The target is RNA 2',3'-cyclic phosphodiesterase from Aquifex aeolicus. The site considered here is a surface of beta strands and neighboring loops, and the binder is a 90-residue minibinder.

Target sequence: MKVVRAFVGFFTSKSINEVAERIKKEVDLKIMGKWVEPQNVHMTLQFLGDITEAQAIEVIKNLQEISKKNIPFRIKYKGLGVFPDVKRPRVLWIGVSEGANKLTNLAKEVARLNAKKGIIPKNSKNFVPHVTICRIKSYDRKTLNELLRKYRTVEFGEDEVNKIALISSTLTSVGPIYTVVEEFYLGG

Starting binder: MTITVKAGDIEVEVDVNANADGDLDVDVTATKDVKVENDGNSVHIKLSDDVSLDLFLDPEGELIIAAEGADEVVVDASKNGFREFFILLN

Structure prediction before any mutation:
Amino acid sequence: MKVVRAFVGFFTSKSINEVAERIKKEVDLKIMGKWVEPQNVHMTLQFLGDITEAQAIEVIKNLQEISKKNIPFRIKYKGLGVFPDVKRPRVLWIGVSEGANKLTNLAKEVARLNAKKGIIPKNSKNFVPHVTICRIKSYDRKTLNELLRKYRTVEFGEDEVNKIALISSTLTSVGPIYTVVEEFYLGG
Amino acid sequence: MTITVKAGDIEVEVDVNANADGDLDVDVTATKDVKVENDGNSVHIKLSDDVSLDLFLDPEGELIIAAEGADEVVVDASKNGFREFFILLN
Repeated sequence: MKVVRAFVGFFTSKSINEVAERIKKEVDLKIMGKWVEPQNVHMTLQFLGDITEAQAIEVIKNLQEISKKNIPFRIKYKGLGVFPDVKRPRVLWIGVSEGANKLTNLAKEVARLNAKKGIIPKNSKNFVPHVTICRIKSYDRKTLNELLRKYRTVEFGEDEVNKIALISSTLTSVGPIYTVVEEFYLGG
Repeated sequence: MTITVKAGDIEVEVDVNANADGDLDVDVTATKDVKVENDGNSVHIKLSDDVSLDLFLDPEGELIIAAEGADEVVVDASKNGFREFFILLN
């Protein structure tokens, strides 16, 4: 039986897609790693892991149901953070201020409906709205600390969350390829 | 997934998987005693004062494999349950 590696989420708008490239240029090799290309900048609501085609069909049905029950809403991108923490920063990300609660509720609804179909989340236990921009290989600590301080209250832009998608991920020798399997516009 | 780290005469083999709670399960075999700290989704393995391995499961289901001071890091991903994995050497 064929499986696909998939997550539920959406790609970000132009207001945020090129932030990774701008910050990469600003730090000028003093933070090195895998910076996310504009076409790959996204928000994950639920990572599903490897699912069968039958499970994907059930997820698609759930997303369609969810899209009918939810209206579009605005989110504002604000601040930079790192995971897991500043002592050992491995992931640099953009946070969400306005709309974070609505994103969290949407992620919970996705997880709830998928769980009813036996599709259990494979991402970490707590949802944190974020957009990954760099997977950090090495960094100058002074540069990183200054970057985090500089951008703590900076708003990078906004999006209207008006669709949700099932997205497949194919790992290649040059990185992931993301393909939209199915997407649904939120009602309202 | 199996990660092998070599540094001088120290060799560590780590079997790592994500569990249903979004935490990391690790099984560590080493040629010498190593210190393992597992905080759920973040694991730090100190091989020596100058050599360490960090494993971090991010909220998107991706495994970050960060090694400091290692001569060689080999990843056998024939059974990979993570969304993706990244090997970061320093």

All structures here are models, and every effect on binding is a computed estimate that has not been tested by experiment. Each variant is made from the best design so far, called the incumbent, and judged against it.

The first variant combines p.Pro59Glu in a binder loop with p.Ile65Phe and p.Leu88Glu in strands. The starting design has no reliable placement on the target, so the old residues have no assignable partners. If these edits go ahead, the incumbent is predicted to remain the better binder. The variant cannot be placed either, and contacts offer no explanation.

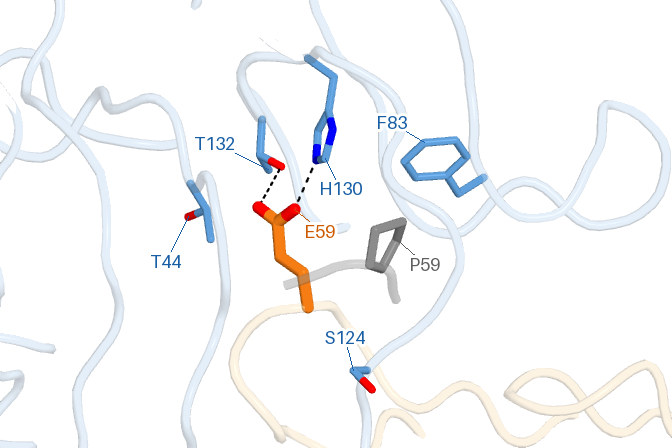
The p.Pro59Glu edit, with the old side chain in gray, the new one in orange, and target Thr44, Phe83, Ser124, His130 and Thr132 in blue. In every panel, a dashed line is a polar contact in that particular model; the text follows the consensus of the predictions, so the two can differ.

Next, p.Arg83Pro puts a rigid ring in place of a flexible, charged loop residue whose contacts are unknown. The predicted outcome is a less stable complex. Placement stays uncertain, and the edit is set aside.

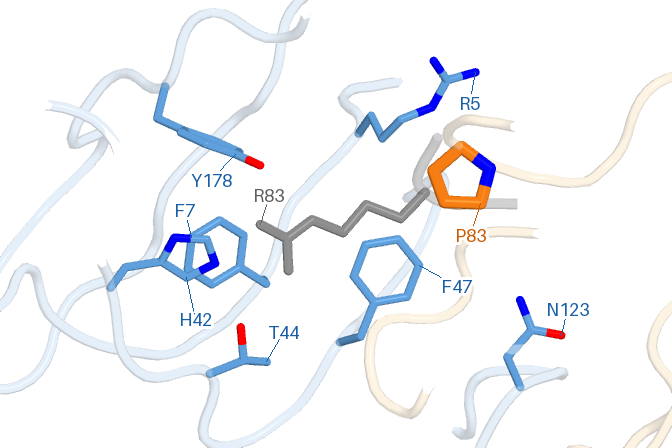
The p.Arg83Pro edit among target residues including Arg5, Phe7, His42, Thr44 and Phe47.

Another variant changes the same loop residue by p.Arg83Met and adds the strand edits p.Glu62Asp and p.Phe86Glu, again with no established contacts to go on. The combination is likely a setback. No dependable interface emerges, and the loss cannot be traced to any one edit.

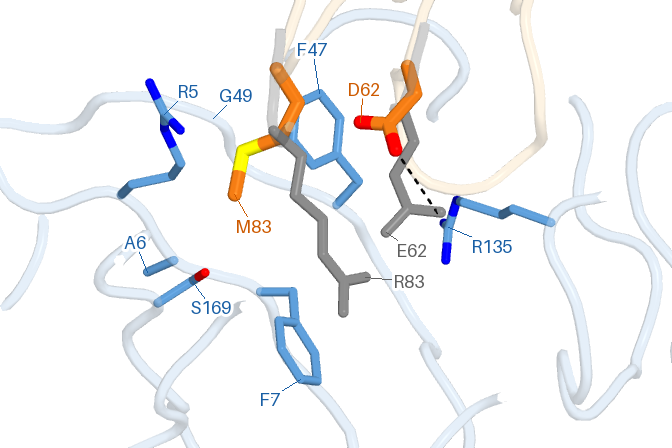
The p.Arg83Met and p.Glu62Asp edits, with target residues including Arg5, Phe7, Phe47 and Arg135.

On its own, p.Phe86Asp swaps an aromatic strand residue with no known partner for a short acid. Compared with the incumbent, the computed binding outcome is a wash. Neither design docks convincingly, so the tie says little about what this position needs.

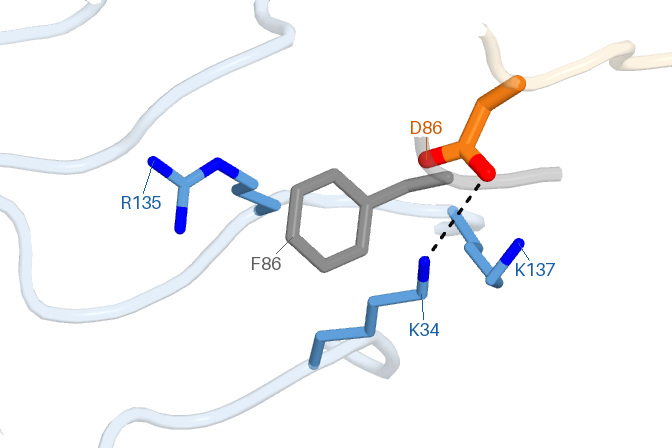
The p.Phe86Asp edit beside target Lys34, Arg135 and Lys137.

With p.Glu84Trp, a bulky aromatic replaces a loop acid whose contacts are also undefined. If this edit goes ahead, the incumbent is expected to be roughly matched as a binder. The position on the target remains unresolved, and the starting design stays.

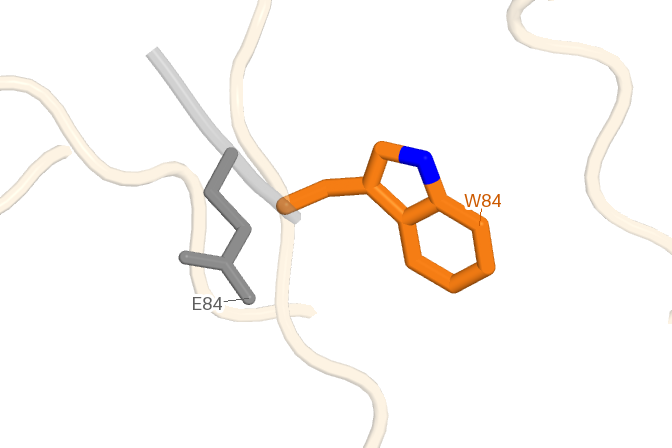
The p.Glu84Trp edit, with the old binder overlaid on the new pose and no target residue near enough to draw.

One position along, p.Phe85Pro replaces a loop phenylalanine that likewise has no assignable partner. The predicted outcome is a slightly more stable complex, and this variant becomes the incumbent. The binder can now be placed, although Pro85 itself makes no consistent contact with the target. Proline restricts backbone rotation, so it may help indirectly by shaping the loop.

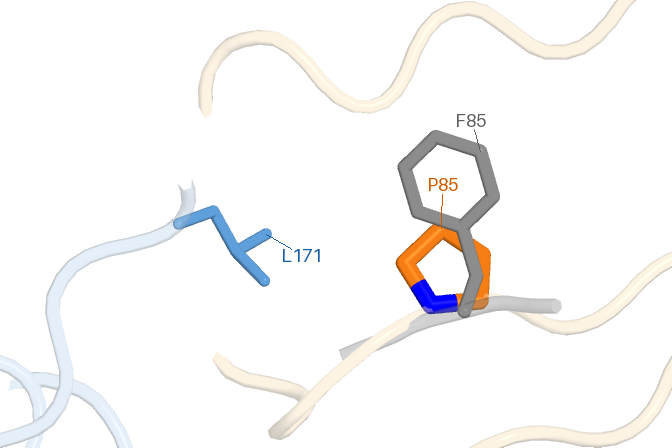
The p.Phe85Pro edit near target Leu171.

On this background come p.Asn38Gln, p.Glu60Leu and p.Arg83Pro together. Binder Asn38, in a strand, has no regular target partner. In the binder's loops, Glu60 hydrogen-bonds to target His42, His130 and Thr132 and forms a salt bridge with Arg135. Binder Arg83 rests against target Phe7 and Phe47, hydrogen-bonds to His42 and Thr44, and makes a backbone hydrogen bond to Arg5. The combination is likely a large improvement, and all three edits are carried forward.

The binder shifts on the target. Its Leu60 lies against target Thr44 and His130, and its Pro83 against Phe47 and Gly49, while Gln38 stays unengaged. Binder Glu37 gains a salt bridge with target Arg88, which binder His44 also touches and hydrogen-bonds to. Binder Asn41 leaves target Ser124, and binder Pro59 loses its contacts with Asn123 and His130.

Burying a charge means stripping away its water, so nonpolar side chains may suit this partly aromatic patch better, even at the cost of hydrogen bonds. No single edit can take the credit, however. Notice that p.Arg83Pro alone is a predicted loss in the starting design: an edit that fails in one setting can belong to a successful combination in another.

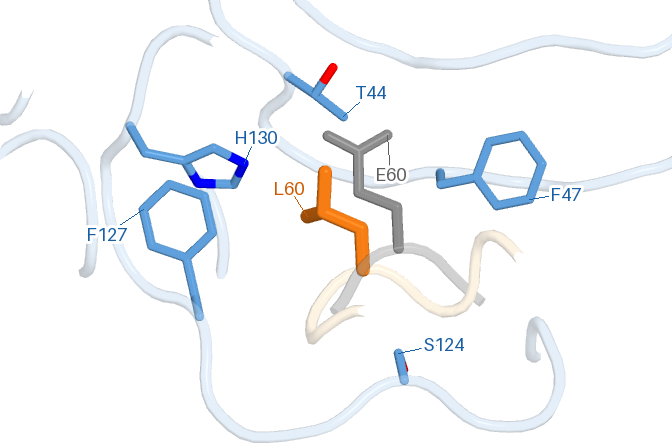
The p.Glu60Leu edit, with the old binder overlaid on the new pose, near target Thr44, Phe47, Ser124, Phe127 and His130.

The edit p.Glu84Ser shortens a loop residue that leans on target Leu171 and makes a backbone hydrogen bond to target Arg5. Against the incumbent, the predicted binding outcome is a wash, and the edit is not kept. Ser84 retains the bond to Arg5 and trades the Leu171 contact for hydrogen bonds to target Asp50. Among other adjustments, binder Glu62 gains a salt bridge with target Arg135, while binder Ala66 and Leu88 lose their contacts with target Arg90 and Lys137, respectively. The gains and losses plausibly cancel.

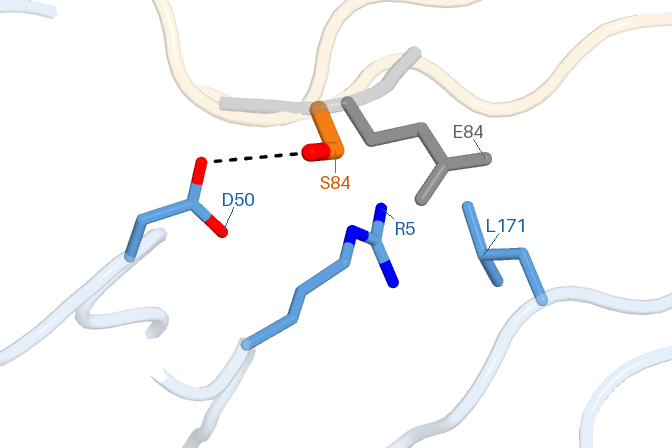
The p.Glu84Ser edit with target Arg5, Asp50 and Leu171.

At the same position, p.Glu84Gly removes the side chain altogether, starting from the same contacts with target Arg5 and Leu171. If this edit goes ahead, the incumbent is predicted to be the better binder. Gly84 loses both contacts and only grazes target Asn123. Binder Glu62 and Pro83 come away from target Phe47, which binder Leu60 now touches, and Glu62 loses its salt bridge with target Arg5. Since serine is tolerated, the trouble is probably the flexibility that glycine gives the loop more than the missing charge.

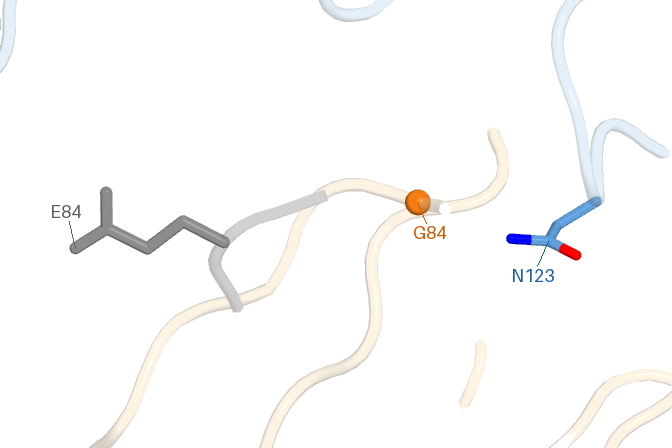
The p.Glu84Gly edit near target Asn123, with the old binder overlaid on the new pose.

In a binder strand, p.His44Phe replaces the histidine that lies against target Arg88 and hydrogen-bonds to it. The modeled outcome is a complex of about the same stability, so histidine stays. Phe44 keeps the packing without the hydrogen bond, and new contacts appear elsewhere, including binder Leu60 with target Phe127. Either flat ring can rest against arginine, which suggests that the hydrogen bond is dispensable.

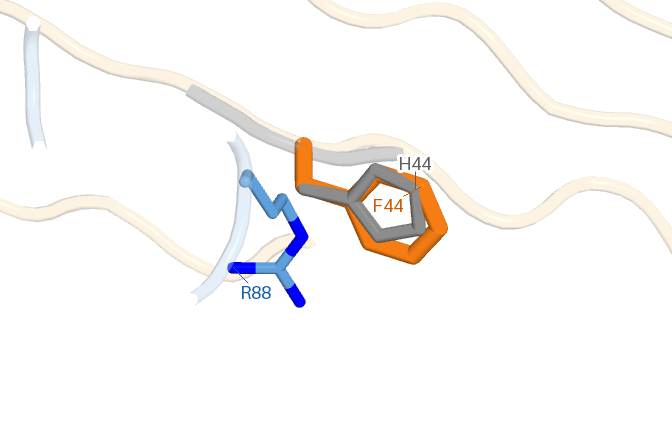
The p.His44Phe edit beside target Arg88.

The next variant makes three strand edits, p.Ala18Gly, p.Phe56Glu and p.Leu88Asp. Binder Ala18 only brushes target Asn123, whereas Phe56 nestles against target Phe83, Pro84 and Arg90, and Leu88 lies along target Lys34, Arg135 and Lys137. The set is likely a severe setback. The binder no longer has a reliable placement. Acids may look like natural partners for lysine and arginine, but those long side chains also offer hydrocarbon surface, and losing the packing against it and the Phe83 patch is a plausible cause. Glycine may also weaken its strand, and these effects cannot be separated.

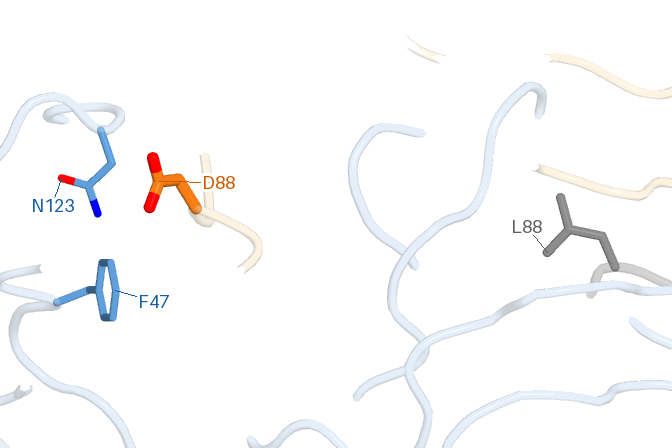
The p.Leu88Asp edit, with the old binder overlaid on the new pose and target Phe47 and Asn123 drawn.

With p.Glu68Asp, a strand residue that has no lasting target contact becomes shorter and keeps its charge. Relative to the incumbent, the predicted binding outcome is a slight gain, and the edit is carried forward. Asp68 has no steady partner either, so the contacts do not explain the difference.

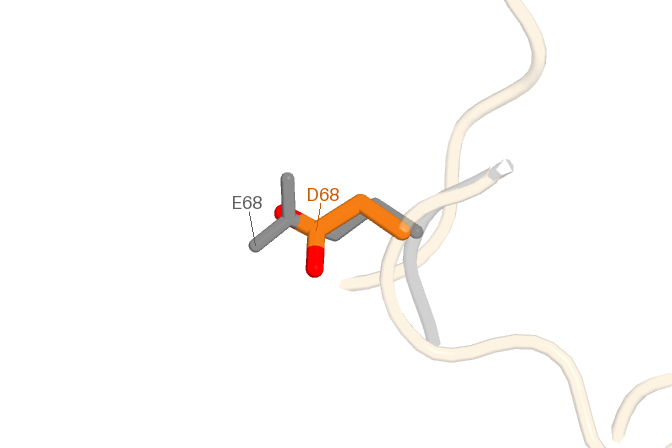
The p.Glu68Asp edit, with no target residue within drawing distance.

The edit p.Ile87Trp enlarges a strand residue that just reaches target Lys34. If it goes ahead, the variant is expected to bind about as well as the incumbent, which stays. Trp87 spreads over target Lys34, Arg135 and Pro176, and binder residues Leu57 to Pro59 engage target Ser124. Meanwhile, binder Asp21, Leu57 and Glu84 lose their contacts with target Lys125, Asn123 and Leu171, respectively. Better local packing appears to be offset elsewhere, which is a reason to inspect the whole interface after every edit.

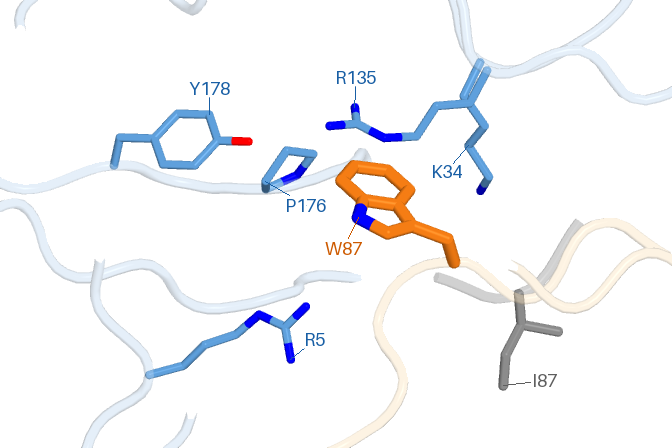
The p.Ile87Trp edit among target Arg5, Lys34, Arg135, Pro176 and Tyr178.

Next, p.Glu62Gln neutralizes a strand residue that forms a salt bridge with target Arg5 and rests on target Phe47. The predicted outcome leaves the stability of the complex essentially unchanged, and glutamate is retained. Gln62 loses the salt bridge but stays on Phe47, while binder Phe86 and Ser42 pick up contacts with target Arg5 and Pro84, respectively. Shape may matter more than charge here, or the new contacts may compensate.

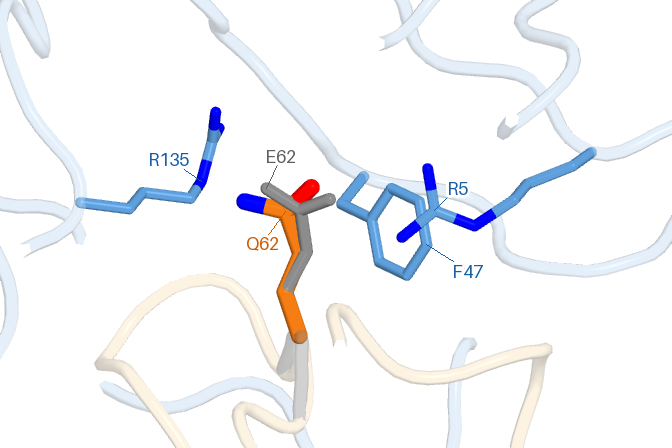
The p.Glu62Gln edit with target Arg5, Phe47 and Arg135.

The edit p.Leu57Asp puts an acid in place of a strand leucine that sits against target Asn123. It is likely a major setback. The model can no longer settle the binder on the target. Aspartate is a poor strand former and is costly to bury, so it may disturb the binder's own sheet as well as this contact.

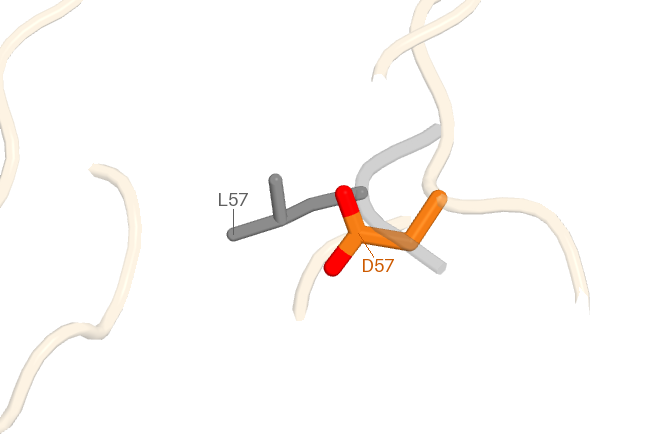
The p.Leu57Asp edit, with the old binder overlaid on the new pose and no target residue close enough to show.

With p.Gly61Tyr, a large ring replaces a strand glycine in glancing contact with target Phe47, Asn123 and Ser124. Compared with the incumbent, the computed binding outcome is a large loss. No trustworthy placement remains from which to read contacts. There may be no room for tyrosine so close to the target, or the backbone may need a conformation that glycine adopts more easily.

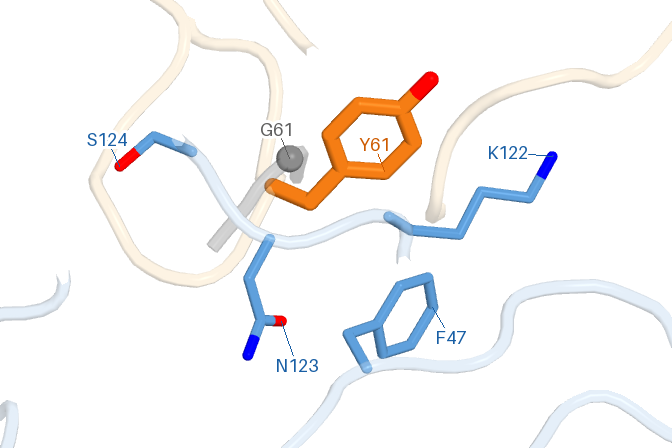
The p.Gly61Tyr edit with target Phe47, Lys122, Asn123 and Ser124.

The best design overall carries p.Asn38Gln, p.Glu60Leu, p.Glu68Asp, p.Arg83Pro and p.Phe85Pro. It is predicted to bind far better than the starting design, and its interface is modeled with confidence.

Final binder: MTITVKAGDIEVEVDVNANADGDLDVDVTATKDVKVEQDGNSVHIKLSDDVSLDLFLDPLGELIIAADGADEVVVDASKNGFPEPFILLN

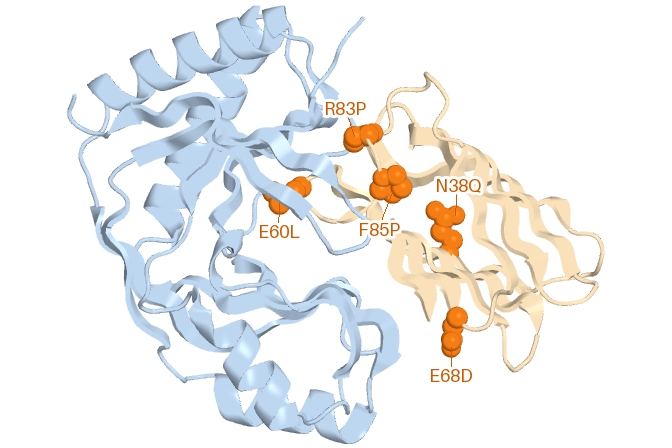
The whole final complex, with the target in pale blue, the binder in pale orange, and side chains that differ from the start as orange spheres.

For this target, the predictions favor nonpolar packing supported by acidic side chains. The packing comes from an aromatic at binder position 56 against target Phe83, Pro84 and Arg90, leucine at 57 against Asn123, leucine at 60 against Thr44 and His130, and proline at 83 against Phe47 and Gly49. Binder Phe86 covers target Arg135, Leu171 and Pro176, and binder Leu88 lies along Lys34, Arg135 and Lys137. Among these, only Leu57 is supported by a single edit, and the others rest on combined edits or on the modeled contacts.

Binder Asp23, Glu37, Asp54 and Glu62 pair with target Lys125, Arg88, Arg90 and Arg5, respectively, although glutamine serves about as well at 62. Backbone hydrogen bonds join binder Asp21 and Pro59 to target Lys125, Glu84 to target Arg5, and Leu89 to target Lys137. The models accept histidine or phenylalanine at binder position 44 and glutamate or serine at 84, and they slightly prefer proline at 85 and aspartate at 68. Binder Asp39 sits near the like-charged target Asp85, a possible weakness that remains untested.

The predictions argue against aspartate at binder position 57, a bulky ring in place of Gly61, glycine at 84, and the combination of acids at 56 and 88 with glycine at 18. Although the site is rich in lysine and arginine, they favor keeping its nonpolar contacts over trading them for more negative charge.